Mutating a minibinder against structural protein P5

The target is structural protein P5 from Comamonadaceae.

Target sequence: MLTLVPRGIRNHNPGNIVRSHIGWRGMADDQSADPHFVVFTEPYWGLRAMALLLRNYQAKHQLCTIDGIIRRWAESREGDACDYVREVADGLGISQHAFVCLDAVTLPQVMRTIVGRENGMQPYPDALITRAVSVF

Starting binder: MDSDFKELQEMLEILKAIASKKSSSRSRRDDFESRFSRRLSRFAANAPSYSSKARQLLPKAIQLYNRLKISKNL

Here is the predicted structure of the unmutated complex.
């Protein structure tokens, strides 16, 4: 039993993306390790999926503030969305109501904060996160 | 004439042109992304100081940038 390893880290799914009809690149062939969340073959793919979802909030839903982006991200998650929004905005050093563009600088910082909050730790090297946001 | 608004319009026109042209050189697109994303982020950070027209245009620019990044790896 790997209960001491955070679920998202064990699944290579540090954003705890819920399984759906979406076929994510890098999903493991065997999803039986987790009945609810996607299981990826390695962390790169889970980080890439996270980046795609976050960019999609700006691309399709025109959410332009940390408040909007993170409330949408947290929509299906337990916990206080207000605290989540504040934590991510504080990690960027901006107001949660300021306009933000998820680019090669801000997106990795947002992702690091999310990983830390979702898993209680952020174990991934900066280079891995940078690679995951750069290759779409 | 608000110079920030005109600059945002020009950036948006460039994004639209890239979106309508498929097969651009990857090195040219990479150079554009570096220049564009830095300028767009600066506009976003300074949004409270812009005219109402410029603030209204910024969400479209952010949206299009991320749409292109997702679909083409800009």
């Amino acid at each position: 039993m790997l209960t001491l390893v955070p679920r998202g880290i064990r699944n290579h799914n540090p954003g705890n993306i819920v399984r759906s009809h979406i076929g994510w690149r890098g999903m493991a062939d065997d999803q039986s390790a987790d009945p609810h969340f996607v299981v990826f073959t390695e962390p790169y793919w889970g980080l890439r999926a996270m980046a795609l979802l976050l960019r999609n909030y700006q691309a399709k839903h025109q959410l332009c503030t940390i408040d909007g982006i993170i409330r949408r991200w947290a929509e299906s998650r337990e916990g206080d969305a207000c605290d989540y929004v504040r934590e991510v905005a504080d990690g960027l050093g901006i107001s949660q109501h300021a306009f933000v563009c998820l680019d090669a600088v801000t997106l990795p910082q947002v992702m690091r904060t999310i990983v830390g909050r979702e898993n209680g730790m952020q174990p991934y090297p900066d280079a891995l996160i940078t690679r995951a946001v750069s290759v779409f | 004439m608000d110079s920030d608004f005109k600059e945002l319009q020009e950036m948006l026109e460039i994004l639209k042109a890239i979106a309508s042209k498929k097969s651009s050189s990857r090195s040219r697109r990479d150079d554009f992304e570096s220049r564009f994303s830095r300028r767009l982020s600066r506009f976003a950070a300074n949004a409270p100081s812009y005219s109402s027209k410029a603030r209204q245009l910024l969400p479209k620019a952010i949206q299009l940038y991320n749409r292109l990044k997702i679909s083409k790896n800009l």

Nobody measured binding here, so every structure and effect below comes from computational prediction.

The first trial changed binder alanine 47 to phenylalanine and tyrosine 65 to leucine. Predicted affinity for the target: sharply reduced. Ala47, in helix 3, had rested against target Phe99, and Tyr65, in helix 4, against target Cys101 and Asp103. The variant could not be placed reliably. Either added bulk at 47 or the lost ring at 65 might have been responsible.

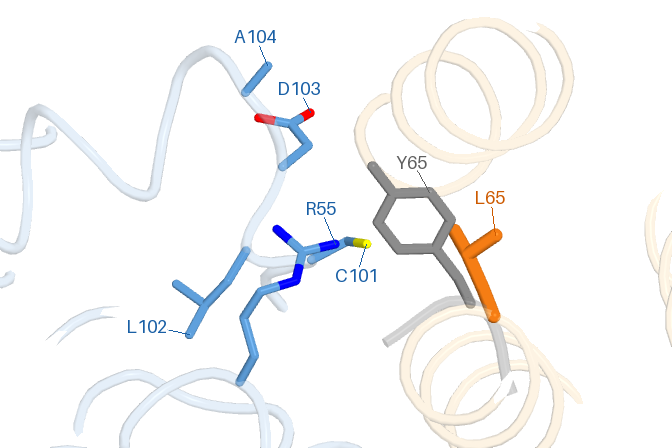
Tyrosine 65 to leucine, with the old side chain gray, the new one orange, and target Arg55, Cys101, Leu102, Asp103 and Ala104 blue. Here and below, any dashes link polar atoms that lie close in one sampled model; the description keeps to bonds found in a majority of the models.

As for leucine 40 to phenylalanine with lysine 60 to arginine, the binder ended up with much worse predicted binding. Leu40, in helix 3, had leaned on target Cys101, while Lys60 only grazed target Gln62. No dependable complex emerged. A ring may have crowded Cys101, though neither mutation was tested alone.

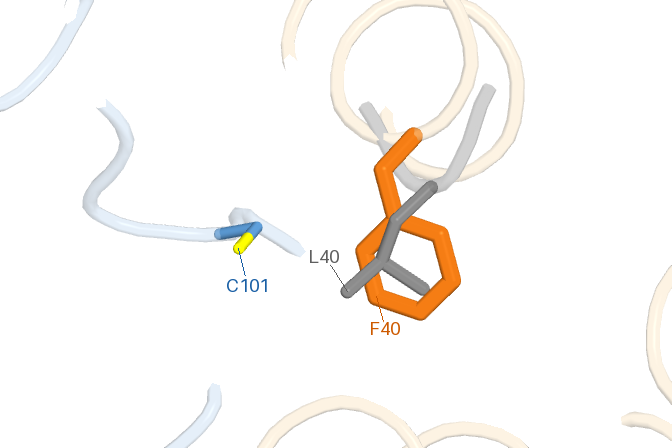
Leucine 40 to phenylalanine beside target Cys101.

Next came binder arginine 55 to leucine. Predicted call: enhanced binding. This helix 4 position only brushed target Phe99 before and after, so the contacts did not explain the gain. Possibly a hydrophobic side chain suited the edge of that aromatic ring better. This variant became the current lead.

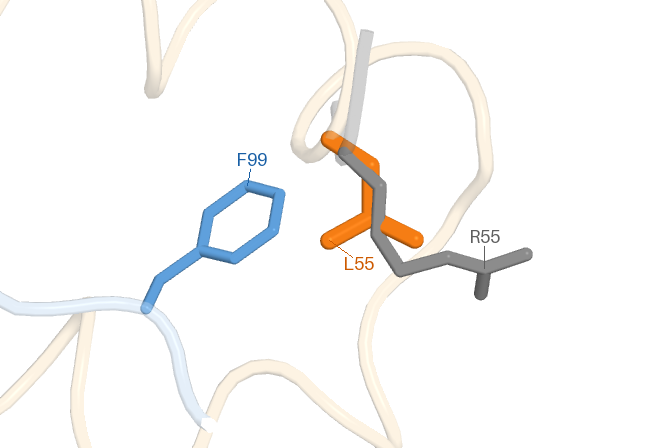
Binder arginine 55 to leucine near target Phe99.

Predicted affinity after arginine 67 to alanine: essentially unchanged. Shortening this helix 4 side chain removed most of its contact with target Ala59, while binder Leu55 settled against target Phe99. The arginine seemed dispensable, but the mutation was not kept.

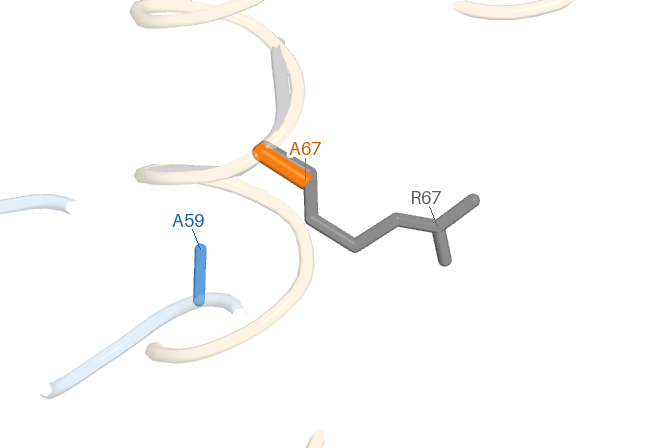
Arginine 67 to alanine beside target Ala59.

With lysine 69 to leucine, the binder was predicted to bind far worse. Lys69, in helix 4, had lain against target Arg55 despite their shared positive charge. Leucine touched target Phe136 instead, and binder Lys72 lost its own contact with that ring. Lysine's reach or charge apparently outweighed any repulsion.

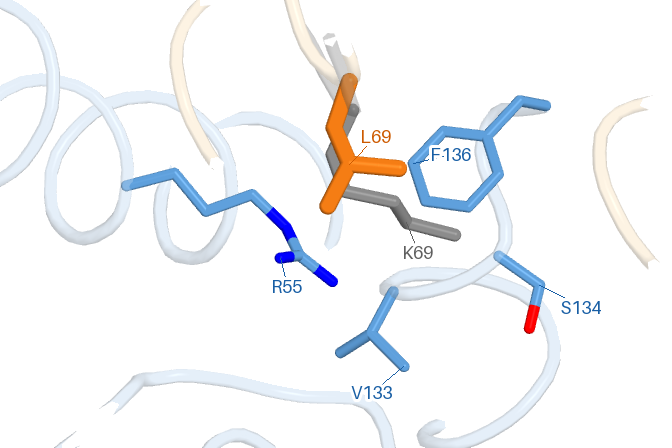
Lysine 69 to leucine with target Arg55, Val133, Ser134 and Phe136.

The following trial took asparagine 66 to aspartate. Predicted call: greatly reduced binding. From helix 4, Asn66 had hydrogen bonded to target Arg55 and Gln58 and nestled against Ala59. Aspartate left no trustworthy binding mode, however attractive an acid near arginine might look. The likely need was the neutral amide, which can donate hydrogen bonds as well as accept them.

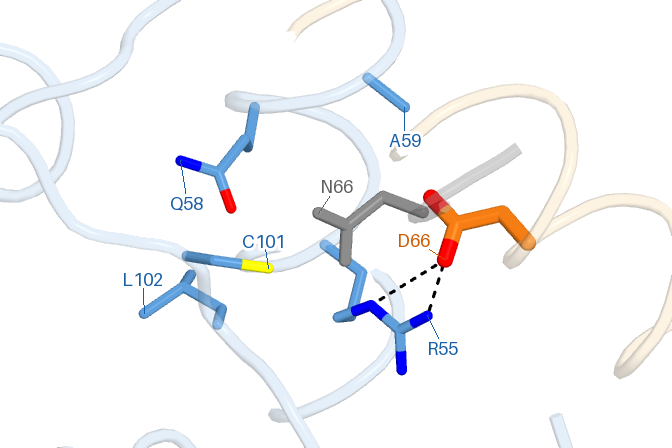
Asparagine 66 to aspartate among target Arg55, Gln58, Ala59, Cys101 and Leu102.

Modelled affinity after tyrosine 65 to phenylalanine: much lower. The ring still met target Cys101 and Asp103, although binder Arg67 slipped off target Ala59. Since only the hydroxyl had been removed, it probably mattered in this partly polar spot, but no hydrogen bond showed up to explain why.

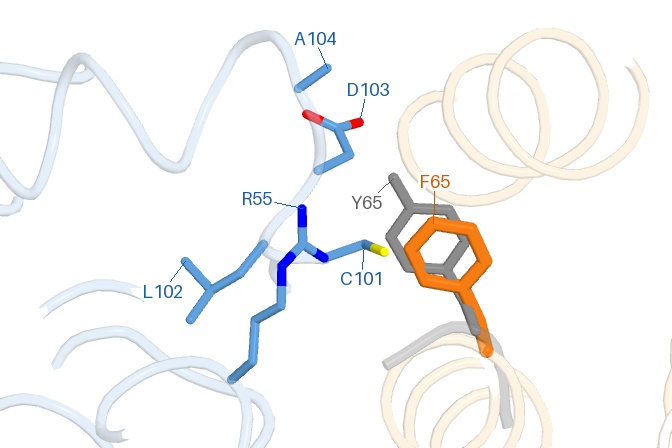
Tyrosine 65 to phenylalanine with target Arg55, Cys101, Leu102, Asp103 and Ala104.

As for leucine 40 to asparagine with arginine 67 to methionine, the binder came out far weaker in the prediction. These positions had touched target Cys101 and Ala59 respectively, and the variant found no convincing placement. Because 67 had tolerated alanine, the likelier cause was a polar amide replacing the hydrophobic contact at 40.

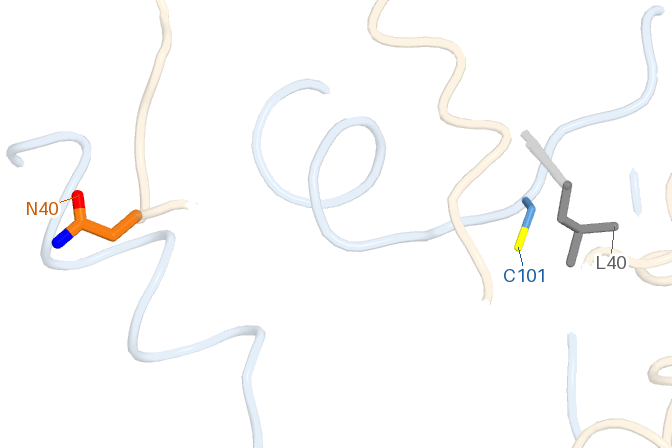
Leucine 40 to asparagine near target Cys101, with the variant overlaid on the earlier design's pose.

Then arginine 26 went to lysine, leucine 40 to glutamate and lysine 72 to leucine. Predicted call: severely reduced binding. Arg26, in helix 2, had skimmed target Phe136. Lys72, in helix 4, had touched target Val135 and Phe136, close to the like charges of Arg25 and Arg48. The new arrangement was uncertain. An acid against target Cys101 was a plausible culprit, though the three mutations could not be separated.

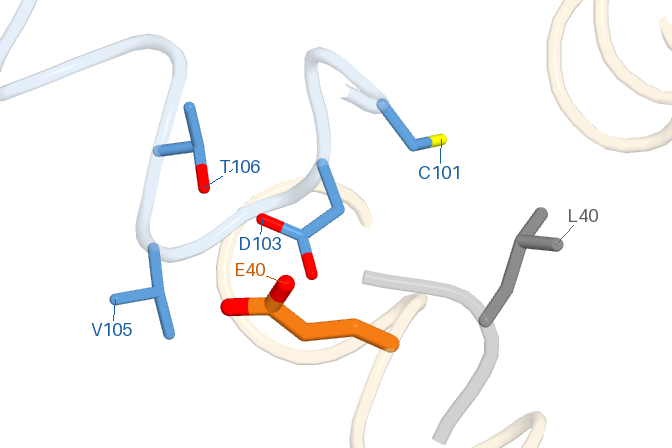
Leucine 40 to glutamate, overlaid on the earlier design's pose, with target Cys101, Asp103, Val105 and Thr106.

Expected affinity after arginine 38 to tryptophan and isoleucine 70 to leucine: steeply reduced. Arg38, in helix 3, had made no consistent target contact, whereas Ile70, in helix 4, had fitted against target Leu52, Arg55 and Asn56. The variant did not dock reliably. Leucine's different branching may have spoiled that fit, or the bulky tryptophan may have interfered.

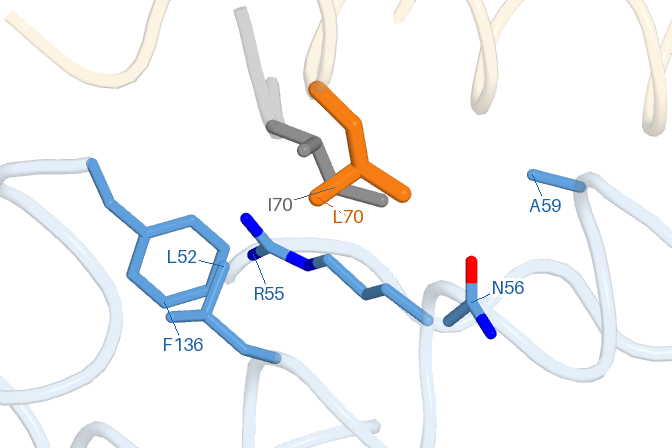
Isoleucine 70 to leucine with target Leu52, Arg55, Asn56, Ala59 and Phe136.

With serine 37 to glutamate and leucine 58 to isoleucine, the binder ended up binding worse in the model. Ser37, in the loop before helix 3, had been in faint contact with target Asp103. Glutamate hydrogen bonded to the target's Ala104 backbone but brought negative charge up against Asp103. Position 58, in helix 4, kept its contact with target Phe99. Binder Leu55 also met that ring, and Arg67 bonded to the target's Ala59 backbone. Repulsion or the altered shape at 58 may have outweighed these gains.

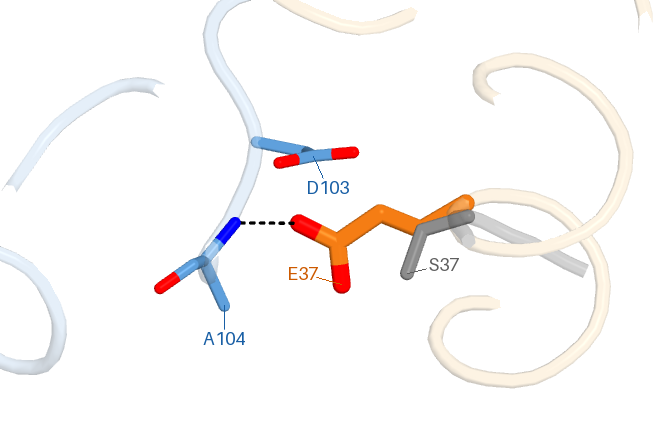
Serine 37 to glutamate beside target Asp103 and Ala104.

The next trial paired serine 37 to glycine with proline 48 to glutamate. Predicted call: stronger binding. Gly37 only grazed target Cys101 and Asp103, and position 48, in helix 3, had no lasting target contact either way. Binder Glu33, however, now hydrogen bonded to the target's Ala104 backbone, despite nearing Asp103. A more flexible loop or a helix freed of proline might have helped. Both mutations joined Leu55 in the current lead.

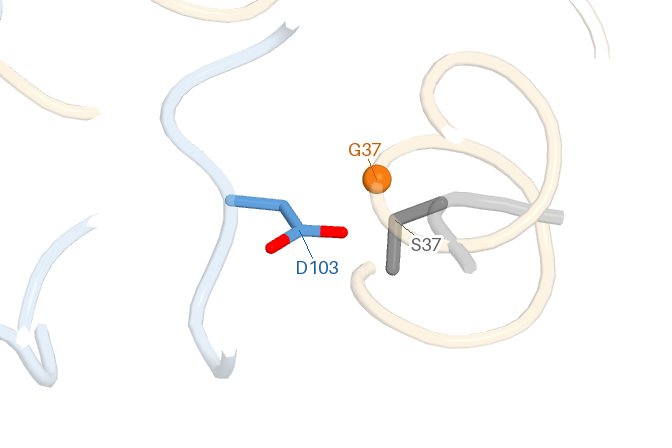
Serine 37 to glycine near target Asp103.

Predicted affinity after arginine 38 to valine and lysine 69 to aspartate: far lower. In the current lead, Arg38 formed a salt bridge with target Asp103 and touched Val105, while valine hardly reached Asp103. Asp69 kept contact with target Phe136 but left Arg55. Either loss could have hurt.

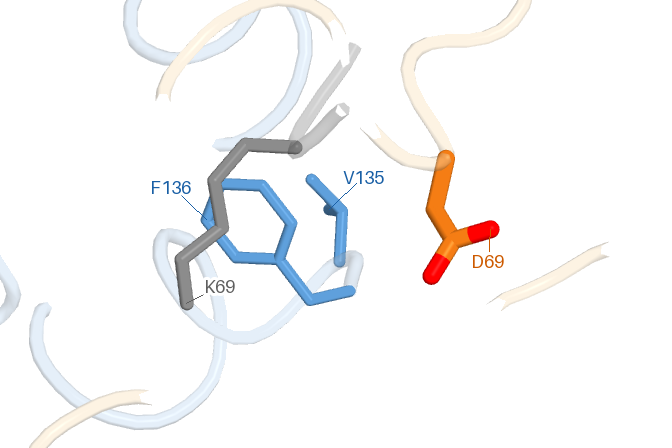
Lysine 69 to aspartate with target Val135 and Phe136, the old binder overlaid on the new pose.

As for isoleucine 62 to threonine with lysine 69 to leucine, the binder was expected to bind much worse. Ile62, in helix 4, had spanned target Gln58 and Cys101, and the smaller, more polar threonine kept only Cys101. The binder sat differently, with Leu69 over at target Ile94 and Val100. Leu69 had already fared badly alone, so threonine's share was unclear.

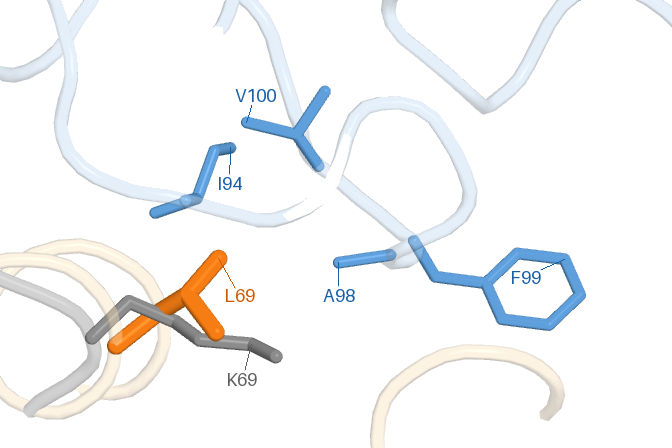
Lysine 69 to leucine with target Ile94, Ala98, Phe99 and Val100, the old binder overlaid on the new pose.

Another trial combined phenylalanine 32 to histidine with lysine 69 to aspartate. Predicted call: greatly weakened binding. Phe32, in helix 2, had touched target Phe136, a contact histidine did not hold. Asp69 formed a salt bridge with target Arg55, but binder Asn66 lost its hydrogen bond to that arginine. The new charge pair may have competed with a more useful interaction.

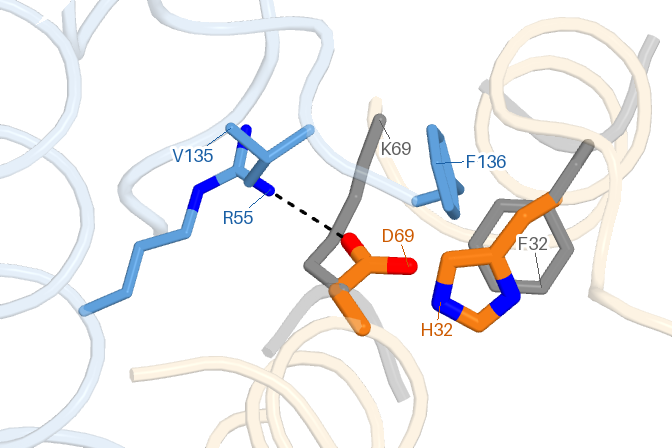
Lysine 69 to aspartate and phenylalanine 32 to histidine with target Arg55, Val135 and Phe136.

Computed affinity after lysine 69 to arginine: about the same. Arginine stayed against target Arg55 and hydrogen bonded to the target's Val133 backbone. Binder Asn73 picked up target Phe136, while Arg38 lost its salt bridge to Asp103. Set beside leucine and aspartate, this suggested that 69 needed a long, basic side chain. The current lead kept lysine.

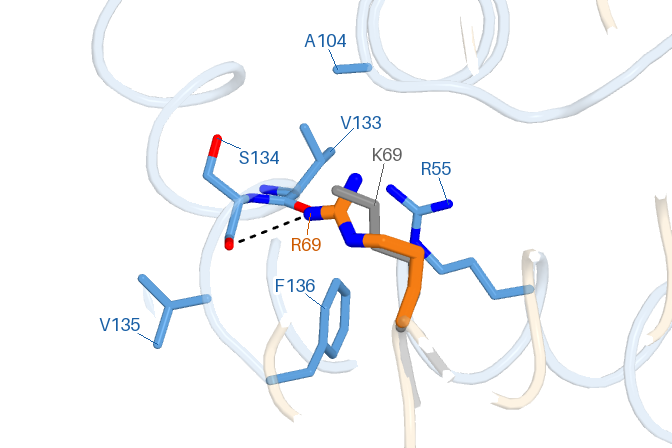
Lysine 69 to arginine with target Arg55, Ala104, Val133, Ser134, Val135 and Phe136.

With arginine 38 to alanine, glutamine 63 to arginine and asparagine 73 to valine, the binder ended up far worse in predicted binding. Ala38 could not bridge to target Asp103. In helix 4, Arg63 retained the hydrogen bond to the target's Ala59 backbone but lost Gln62, and Val73 gave up target Arg48 and Val135. Binder Pro59 and Tyr65 also came off target Cys64 and Asp103 respectively, and a new bond from Lys69 to the target's Phe136 backbone evidently did not compensate. No single mutation could be blamed.

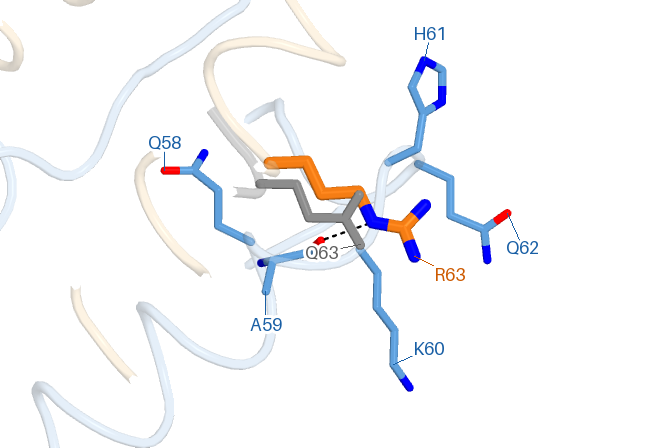
Glutamine 63 to arginine with target Gln58, Ala59, Lys60, His61 and Gln62.

Then came arginine 29 to phenylalanine, proline 59 to arginine and asparagine 73 to alanine. Predicted call: improved binding. Position 29, in helix 2, had no regular target contact before or after. Arg59, in helix 4, touched target Cys64 and Phe99 as proline had. Ala73 kept a backbone hydrogen bond to target Arg48 but lost Val135. Elsewhere, binder Arg38 hydrogen bonded to target Thr106, Gln63 did likewise with Gln62, and Leu55 settled onto Phe99, while Glu33 left Asp103 and Ala104. Removing a helix proline may have helped, but the credit belonged to the set, and all three were kept.

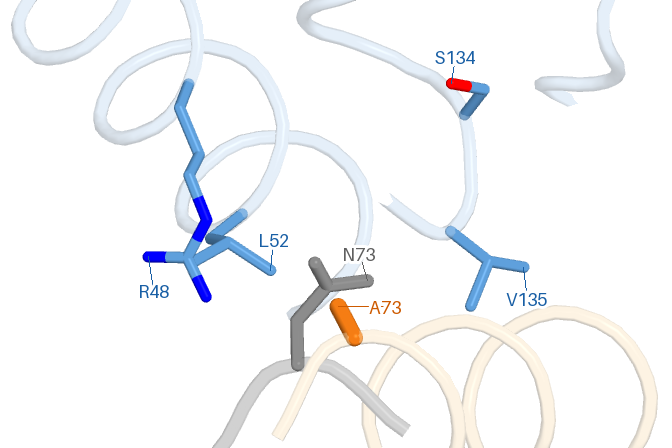
Asparagine 73 to alanine with target Arg48, Leu52, Ser134 and Val135.

That design was the best overall, carrying Phe29, Gly37, Glu48, Leu55, Arg59 and Ala73. It had a confidently modelled interface and was predicted to bind far better than the starting binder.

Final binder: MDSDFKELQEMLEILKAIASKKSSSRSRFDDFESRFGRRLSRFAANAESYSSKALQLLRKAIQLYNRLKISKAL

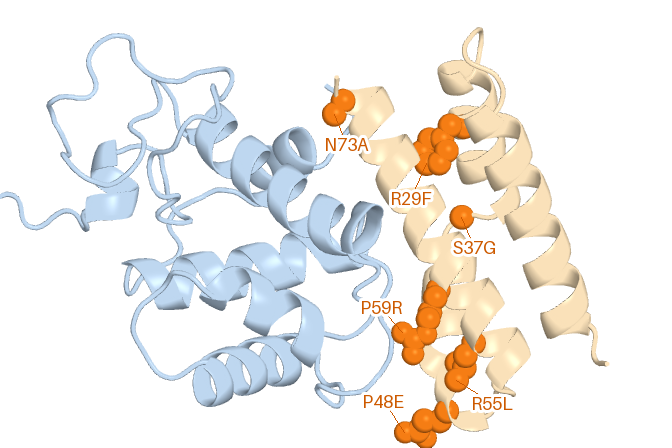
The final complex, with the target pale blue, the binder pale orange and the side chains that differ from the start as orange spheres.

For this target, the predictions favored a mostly hydrophobic face against the loop from Phe99 to Cys101, supplied by binder Leu40, Ala44, Ala47, Leu55, Leu58 and Ile62. At its polar edge, binder Ser41 and Arg38 engaged target Asp103, and Tyr65 did best with its hydroxyl intact. Along the target helix bearing Arg55, they favored a neutral amide at binder 66 and lysine or arginine at 69, with Gln63 and Ile70 on either side, although those two were only changed alongside other positions.

The clearest things to avoid were aspartate at 66, phenylalanine at 65 and leucine at 69. Combined mutations also argued, less firmly, against aromatic or polar residues at 40, acids at 37 or 69, and replacing Arg38. The predicted gains came from peripheral mutations, twice including the removal of a helix proline, that left the central contacts in place.